# A helical minibinder against GemA

The binder covered a largely helical surface of the regulatory protein GemA from Clostridiaceae, where a patch of leucines and phenylalanines lay among polar and charged side chains. The starting design, a minibinder of 76 residues, met this surface with two helices.

Target sequence: MMKMNKLSSGQIKKIYASAKELQLDNDLLHTFIFNIVGREHISELTSYEANQVIDELEYKKTGVRKQPYRSNMATDDQIYKIHALERELGWSDNPKRLKGFMRKYCKTDNEKWLTFDKASNLIEALKKVIAREERKVAAQN

Starting binder: DIDEEIEEYIKKFIRNLKFILEYSEKVLKRVKEDENPEENREEYERQIRFIKSTAEDAILILELIKEKIKEREEEQ

Predicted starting complex, target first:
């Protein structure tokens, strides 16, 4: 029997310590764990799943993630770039233009909920719009 | 299966809302029963931030649900 990835007593103690600090009773802690990893009982957690629970509890304590939902959320640099491209296109005077473009291309108009992949695709789409406008101007001259 | 993905996101959304309801009720009870709530302000603020961040997570799940539904419609 392999012994790797087994839940440790240190991980269990950390989970309960964090729950106590947040004043989560056992019912709420159980619900929280289920929401994150889909396990009904702490004893069923793998070592990996326990670390996910620990990291999420730390986020709830501090309001700061070690990394944003790493594969899922737009970075601050991506958000900055989106608005720089918005300004370059001359769309800043009508915020509905970017919001409409986001709804069509990303299926959301709220930057806070923009995923990393959607933000990357949006940046490339905005660059393509800029390139088309530049070709139109060059062709006129 | 895209229908199964949508159903799982809906379940997760509902569970986050139920968590908020239960936890917020308990926080309110703690504040009402506290003889000196100003001495525990930092703890209550942390608990309210927890509620807020969980609501933000639920909103993200809802946006992902909307995205998946639109993808399904475009395939038709």
């Amino acid at each position: 029997m392999m012994k790797m990835n087994k839940l440790s007593s240190g991980q269990i103690k950390k989970i309960y310590a964090s729950a106590k600090e947040l004043q989560l009773d056992n019912d709420l802690l159980h619900t929280f764990i289920f929401n994150i990893v889909g396990r009904e009982h702490i004893s069923e957690l793998t070592s990996y799943e326990a670390n996910q629970v620990i990291d999420e509890l730390e986020y709830k304590k501090t309001g700061v993630r070690k990394q944003p939902y790493r594969s899922n959320m737009a970075t601050d640099d991506q958000i900055y770039k989106i608005h720089a491209l918005e300004r370059e296109l001359g769309w800043s005077d009508n915020p509905k233009r970017l919001k409409g473009f986001m709804r069509k291309y990303c299926k959301t108009d709220n930057e806070k909920w923009l995923t990393f992949d959607k933000a990357s695709n949006l940046i490339e789409a905005l660059k393509k719009v800029i390139a088309r406008e530049e070709r139109k101007v060059a062709a006129q001259n | 299966d895209i229908d199964e993905e949508i159903e799982e996101y809906i379940k997760k959304f509902i569970r986050n809302l139920k968590f908020i309801l239960e936890y917020s009720e308990k926080v309110l009870k703690r504040v009402k029963e506290d003889e000196n709530p100003e001495e525990n302000r930092e703890e209550y603020e942390r608990q309210i931030r927890f509620i807020k961040s969980t609501a933000e997570d639920a909103i993200l799940i809802l946006e992902l649900i909307k995205e998946k539904i639109k993808e399904r419609e475009e395939e038709q």

All structures and outcomes were computed rather than measured, with changes in binding reflecting how a structure prediction model rated each variant's interface. Each trial made substitutions in the working design, meaning the best binder up to that point.

## The outer part of helix 2 and the leucine patch

Trial 1 made K70A in helix 2, and predicted binding was about the same. The lysine had no stable partner, while the alanine rested against target K107. That contact brought no evident benefit, and the starting sequence remained the working design.

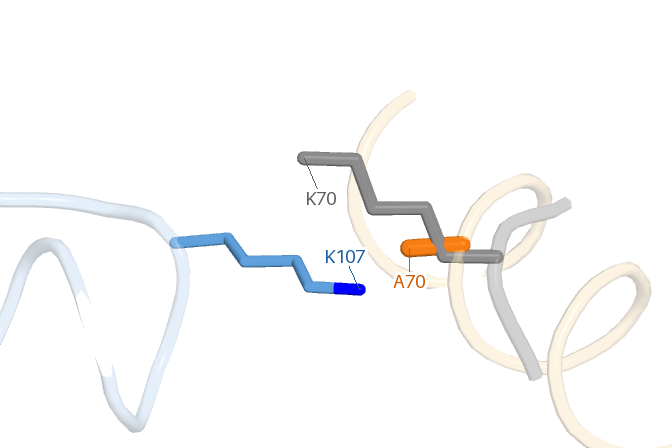
K70A beside target K107, with the old side chain in gray, the new one in orange and target residues in blue. These views use one predicted model apiece and draw its polar contacts as dashes; a bond that most other predictions lack is treated as absent in the text.

In trial 2, Y23M in helix 1 lowered predicted affinity and was dropped. The tyrosine had lain against target L24 and L28 and hydrogen-bonded to the backbone of target L22. With methionine, the binder could not be placed reliably. Methionine is hydrophobic but has neither ring nor hydroxyl, so one or both probably mattered.

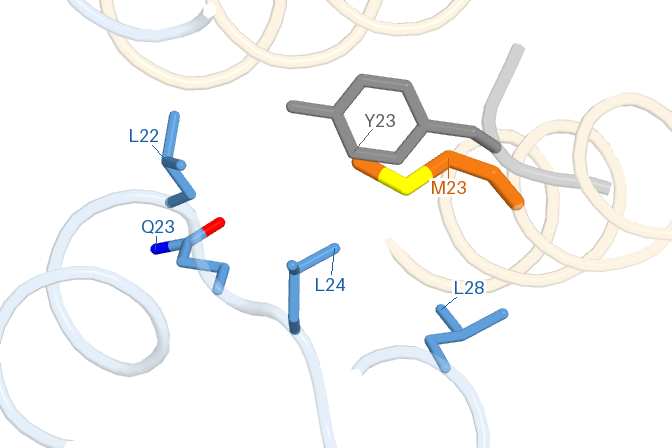
Y23M with target L22, Q23, L24 and L28.

## Helix 1 at target F34 and N35

R15S, in trial 3, strengthened the modelled interaction and was carried forward. Like the arginine, the serine touched target F34 and hydrogen-bonded to target N35. Nearby, binder K11 and K12 now reached target F34, and binder N16 met target N35, suggesting that the smaller side chain let helix 1 settle closer. The gain came despite losses elsewhere: binder R30's hydrogen bond to the target Q23 backbone, binder S53's contact with target Y59, and binder D57's salt bridge with target K60.

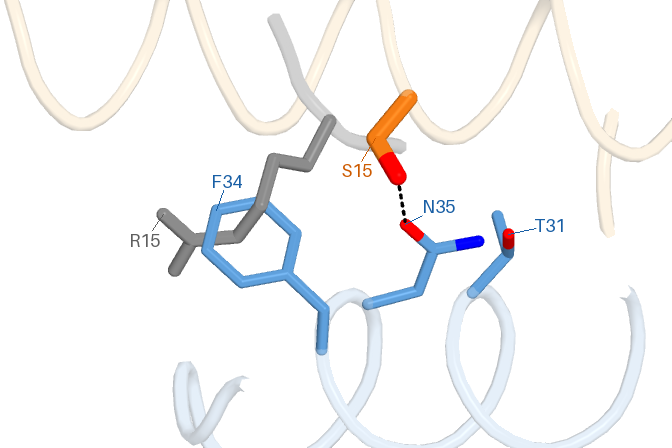
R15S with target T31, F34 and N35.

Trial 4 combined K12L and N16Y in helix 1 with E43S in helix 2, and the variant outperformed the working design in silico. Binder L12 touched target N35 as well as F34, while binder Y16 kept the contact with target N35 and added a hydrogen bond to its backbone. Binder S43 only grazed target Q23, to which the glutamate had hydrogen-bonded. As the pose shifted, binder Q47 gained a hydrogen bond to that glutamine, and binder R30 switched from its side chain to its backbone. Fuller packing around target N35 may have helped, but no substitution was tested alone. All three were kept.

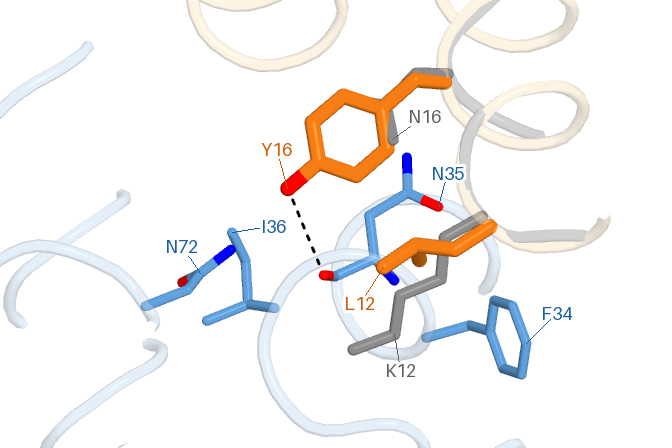
K12L and N16Y with target F34, N35, I36 and N72, the old binder overlaid on the new pose.

## Around target K60 and the aromatic residues

Predicted affinity rose with D57E in trial 5, and this helix 2 substitution joined the working design. In this comparison, both aspartate and glutamate formed a salt bridge with target K60 and sat near the like charge of target E56. The pose shifted, and glutamate's extra methylene may have eased the geometry of the ion pair, though the contacts themselves did not explain the gain.

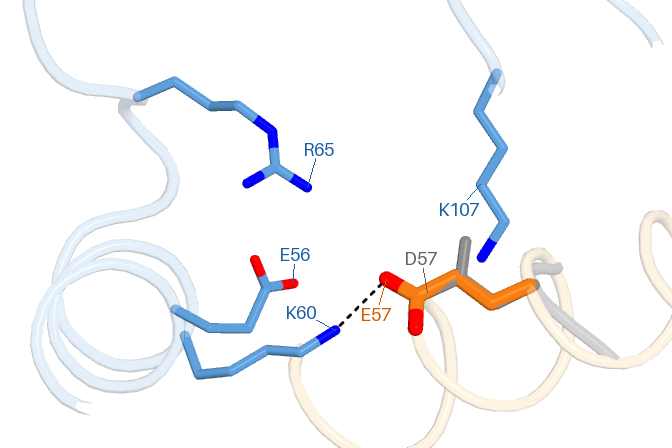
D57E with target E56, K60, R65 and K107, the old binder overlaid on the new pose.

Trial 6 introduced S15F in helix 1, and predicted binding became much weaker. The phenylalanine lay against target T31 and N35 but lacked the serine's hydrogen bond and its contact with target F34. The binder moved, and its K11 and L12 also left target F34, although its T54 gained a hydrogen bond to target K60. The bulky ring probably disturbed the close fit of helix 1, and serine stayed.

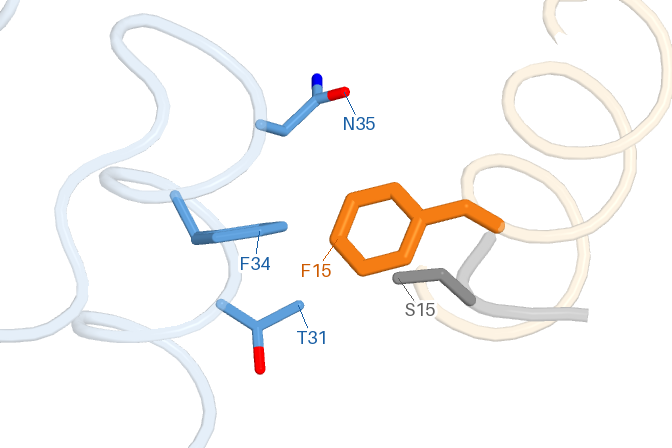
S15F with target T31, F34 and N35.

With T54I in helix 2, trial 7 underperformed by a wide margin in silico. The threonine had only brushed target K60, whereas the isoleucine packed against both target F32 and K60. However, the pose changed, and binder K11, L12 and S15 all lost touch with target F34. Added packing on one helix seems to have cost the other its seating, so threonine was retained.

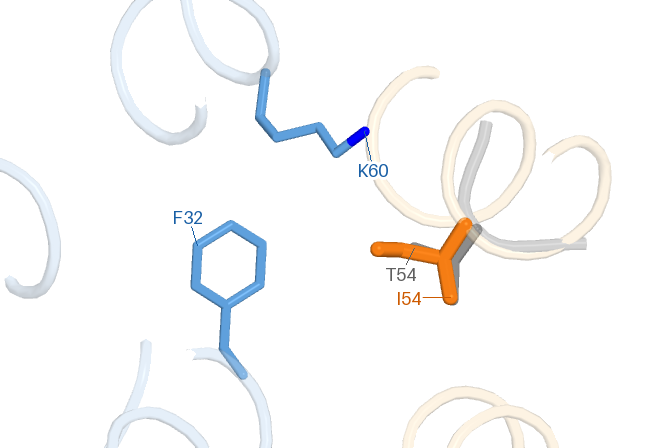
T54I with target F32 and K60, the old binder overlaid on the new pose.

Trial 8 made E5Q in helix 1 together with Q47F and F50V in helix 2, and the modelled interaction got far weaker. Binder position 5 moved from target K128 to K107, hydrogen-bonding to its backbone. Binder F47 lay against target L22 and Q23 but could not make the glutamine's hydrogen bond. Binder F50 had contacted target L22, L24, F32 and K60, whereas valine scarcely reached L22 and K60. In the shifted pose, binder K11 and L12 also left target F34. Removing the ring at position 50 was a plausible cause, though it was not isolated, and none of the three was kept.

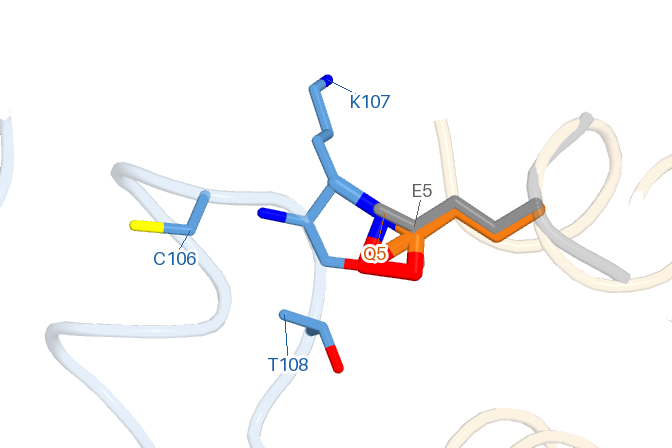
E5Q with target C106, K107 and T108, the old binder overlaid on the new pose.

## The end of helix 2 and the backbone of target L22

E75M, near the end of helix 2, left predicted affinity essentially unchanged in trial 9. The glutamate had made only glancing contact with target R132, and the methionine found no consistent partner in the shifted pose. The working design stayed as it was.

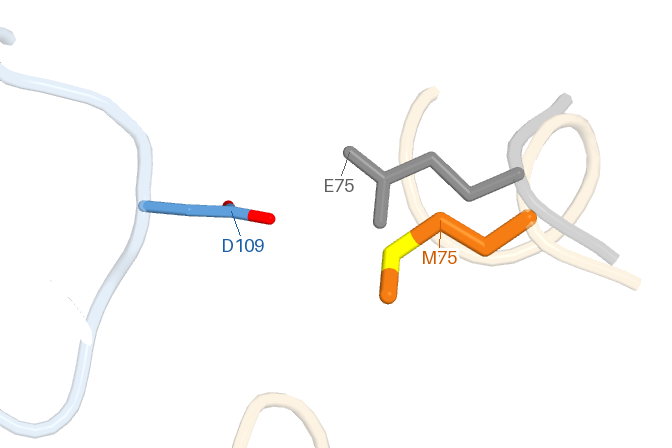
E75M with target D109, the old binder overlaid on the new pose.

Trial 10 made E71D, one turn earlier, and the variant performed about as well as the working design in silico. The pose shifted and a salt bridge with target R132 disappeared, leaving the shorter aspartate without a lasting contact. This ion pair apparently contributed little, as is common for charges exposed to water. The substitution was not adopted.

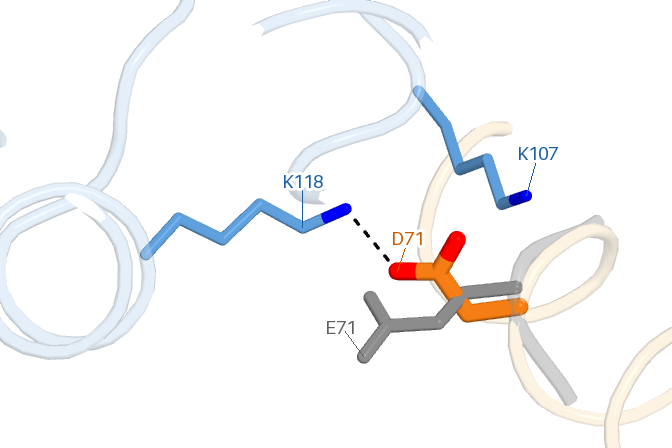
E71D with target K107 and K118, the old binder overlaid on the new pose.

In trial 11, Y23R in helix 1 made predicted binding far weaker and was discarded. No dependable placement emerged for the variant, so its contacts could not be read. Arginine can donate hydrogen bonds, but its charged, flexible chain was probably a poor match for target L24 and L28. Together with the methionine result, this suggested that the site favored tyrosine's combination of flat packing surface and a hydroxyl reaching the target L22 backbone.

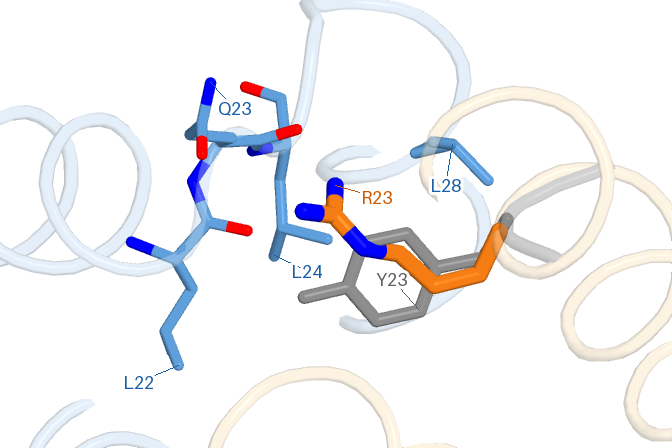
Y23R with target L22, Q23, L24 and L28, the variant overlaid on the earlier design's pose.

Trial 12 brought together E57D, E71D and E75Q in helix 2, and predicted affinity was lower. In a shifted pose, binder D57 kept the salt bridge with target K60 and no longer sat near target E56. Binder D71 lost the bridge to target R132 and skimmed target N110, while binder Q75 lightly touched target R103 and D109 instead of R132. Since E71D alone had been neutral and D57E had helped, the reversal at position 57 was the likeliest cause, though not a proven one. The set was dropped.

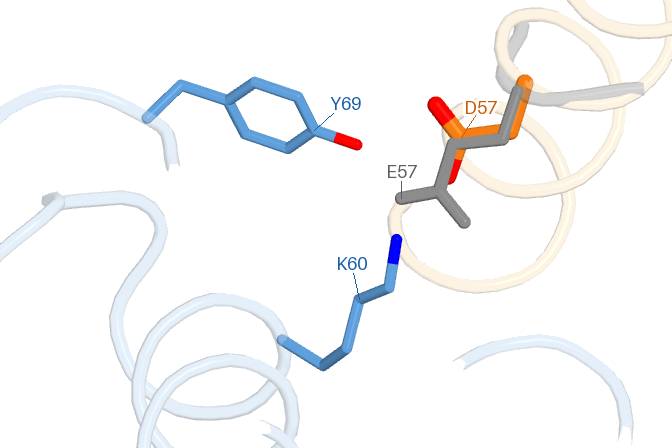
E57D with target K60 and Y69, the old binder overlaid on the new pose.

## The face of helix 1 and the edges of the interface

The modelled interaction weakened sharply with S15E in trial 13. Glutamate made only faint contact with target N35, losing the serine's hydrogen bond, and binder positions 11, 12 and 15 all came away from target F34. The shift also brought binder E22 near the like charge of target D25. Serine was kept, having outperformed arginine, phenylalanine and glutamate in silico, which pointed to small size as an advantage here.

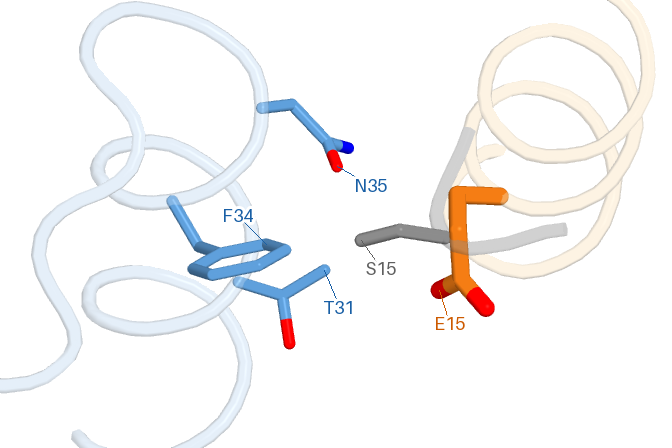
S15E with target T31, F34 and N35.

Trial 14 tested E75L, with no appreciable change in predicted binding. The pose moved, the marginal contact with target R132 vanished, and leucine made no steady contact of its own. As with methionine, a hydrophobic side chain at this tip of helix 2 seemed to have nothing to settle against, and glutamate remained.

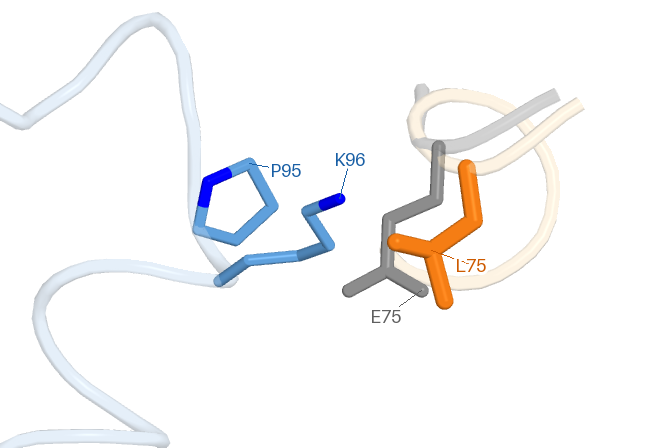
E75L with target P95 and K96, the old binder overlaid on the new pose.

F19G in helix 1 gave much lower predicted affinity in trial 15 and was rejected. The phenylalanine had nestled among target L24, L28, T31 and F32, while glycine hardly reached L28. The binder shifted, and its K11, L12 and S15 lost target F34. Removing the ring probably left the hydrophobic patch poorly covered, and glycine's flexibility may also have destabilized the helix.

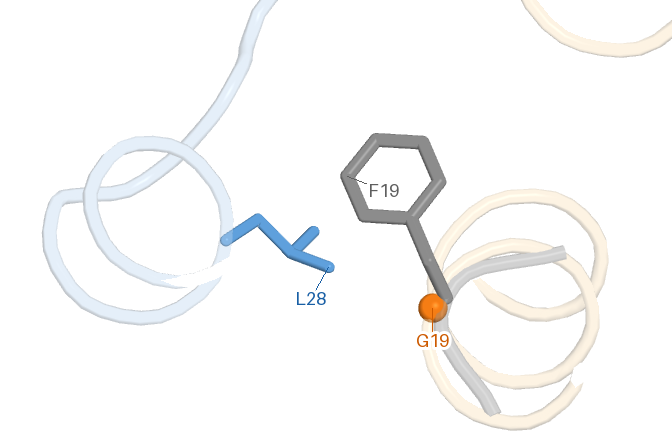
F19G with target L28, the old binder overlaid on the new pose.

Trial 16 combined E22F in helix 1 with T54V and E67Q in helix 2, and it underperformed in silico. Before and after, binder position 22 only grazed target L28, as position 54 did target K60, so the hydrophobic replacements gained little packing. Binder Q67 lost the glutamate's salt bridge with target K104. Elsewhere, binder S53 came to rest on target K60, and binder K11 left target F34. The effects could not be separated, and none of the substitutions was retained.

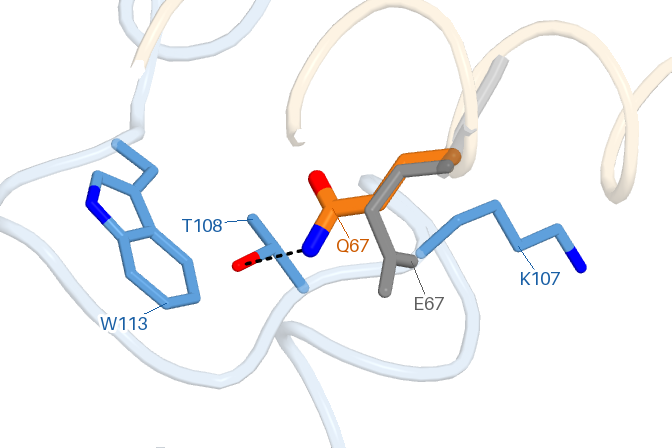
E67Q with target K107, T108 and W113, the old binder overlaid on the new pose.

## The interface as a whole

The best design was the one from trial 5, carrying K12L, R15S, N16Y, E43S and D57E. Its predicted binding was far stronger than that of the starting design, and its interface was modelled with confidence.

Final binder: DIDEEIEEYIKLFISYLKFILEYSEKVLKRVKEDENPEENRESYERQIRFIKSTAEEAILILELIKEKIKEREEEQ

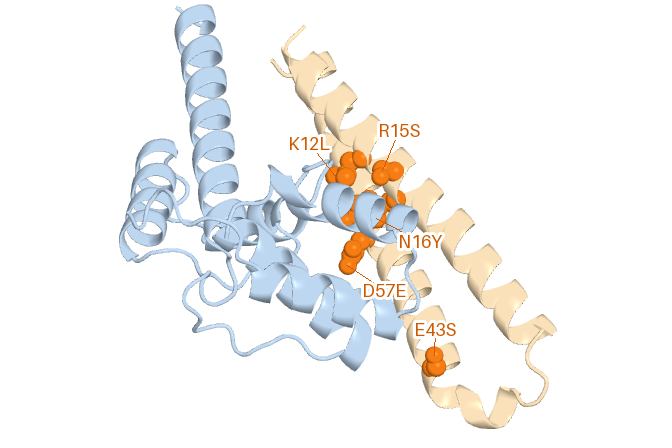
The whole final complex, with the target in pale blue, the binder in pale orange and side chains that differ from the start as orange spheres.

The predictions favored an aromatic center, with binder F19 and Y23, and probably F50, covering the patch formed by target L22, L24, L28 and F32. Beside target F34 and N35, they favored a small hydrogen-bonding serine at binder position 15, flanked by L12 and Y16, which were tested only as part of a group. At binder position 57, opposite target K60, glutamate was preferred to aspartate. Polar contacts bordered the center, including binder K26 with target D25 and binder R30 and Q47 with target Q23, while single substitutions at binder positions 70, 71 and 75 made little difference.

The predictions argued against removing the central rings, placing a larger side chain at binder position 15, or adding hydrophobic bulk at position 54. They also suggested checking the whole interface after any local gain, because several of the largest drops in predicted affinity came with helix 1 losing contacts on target F34.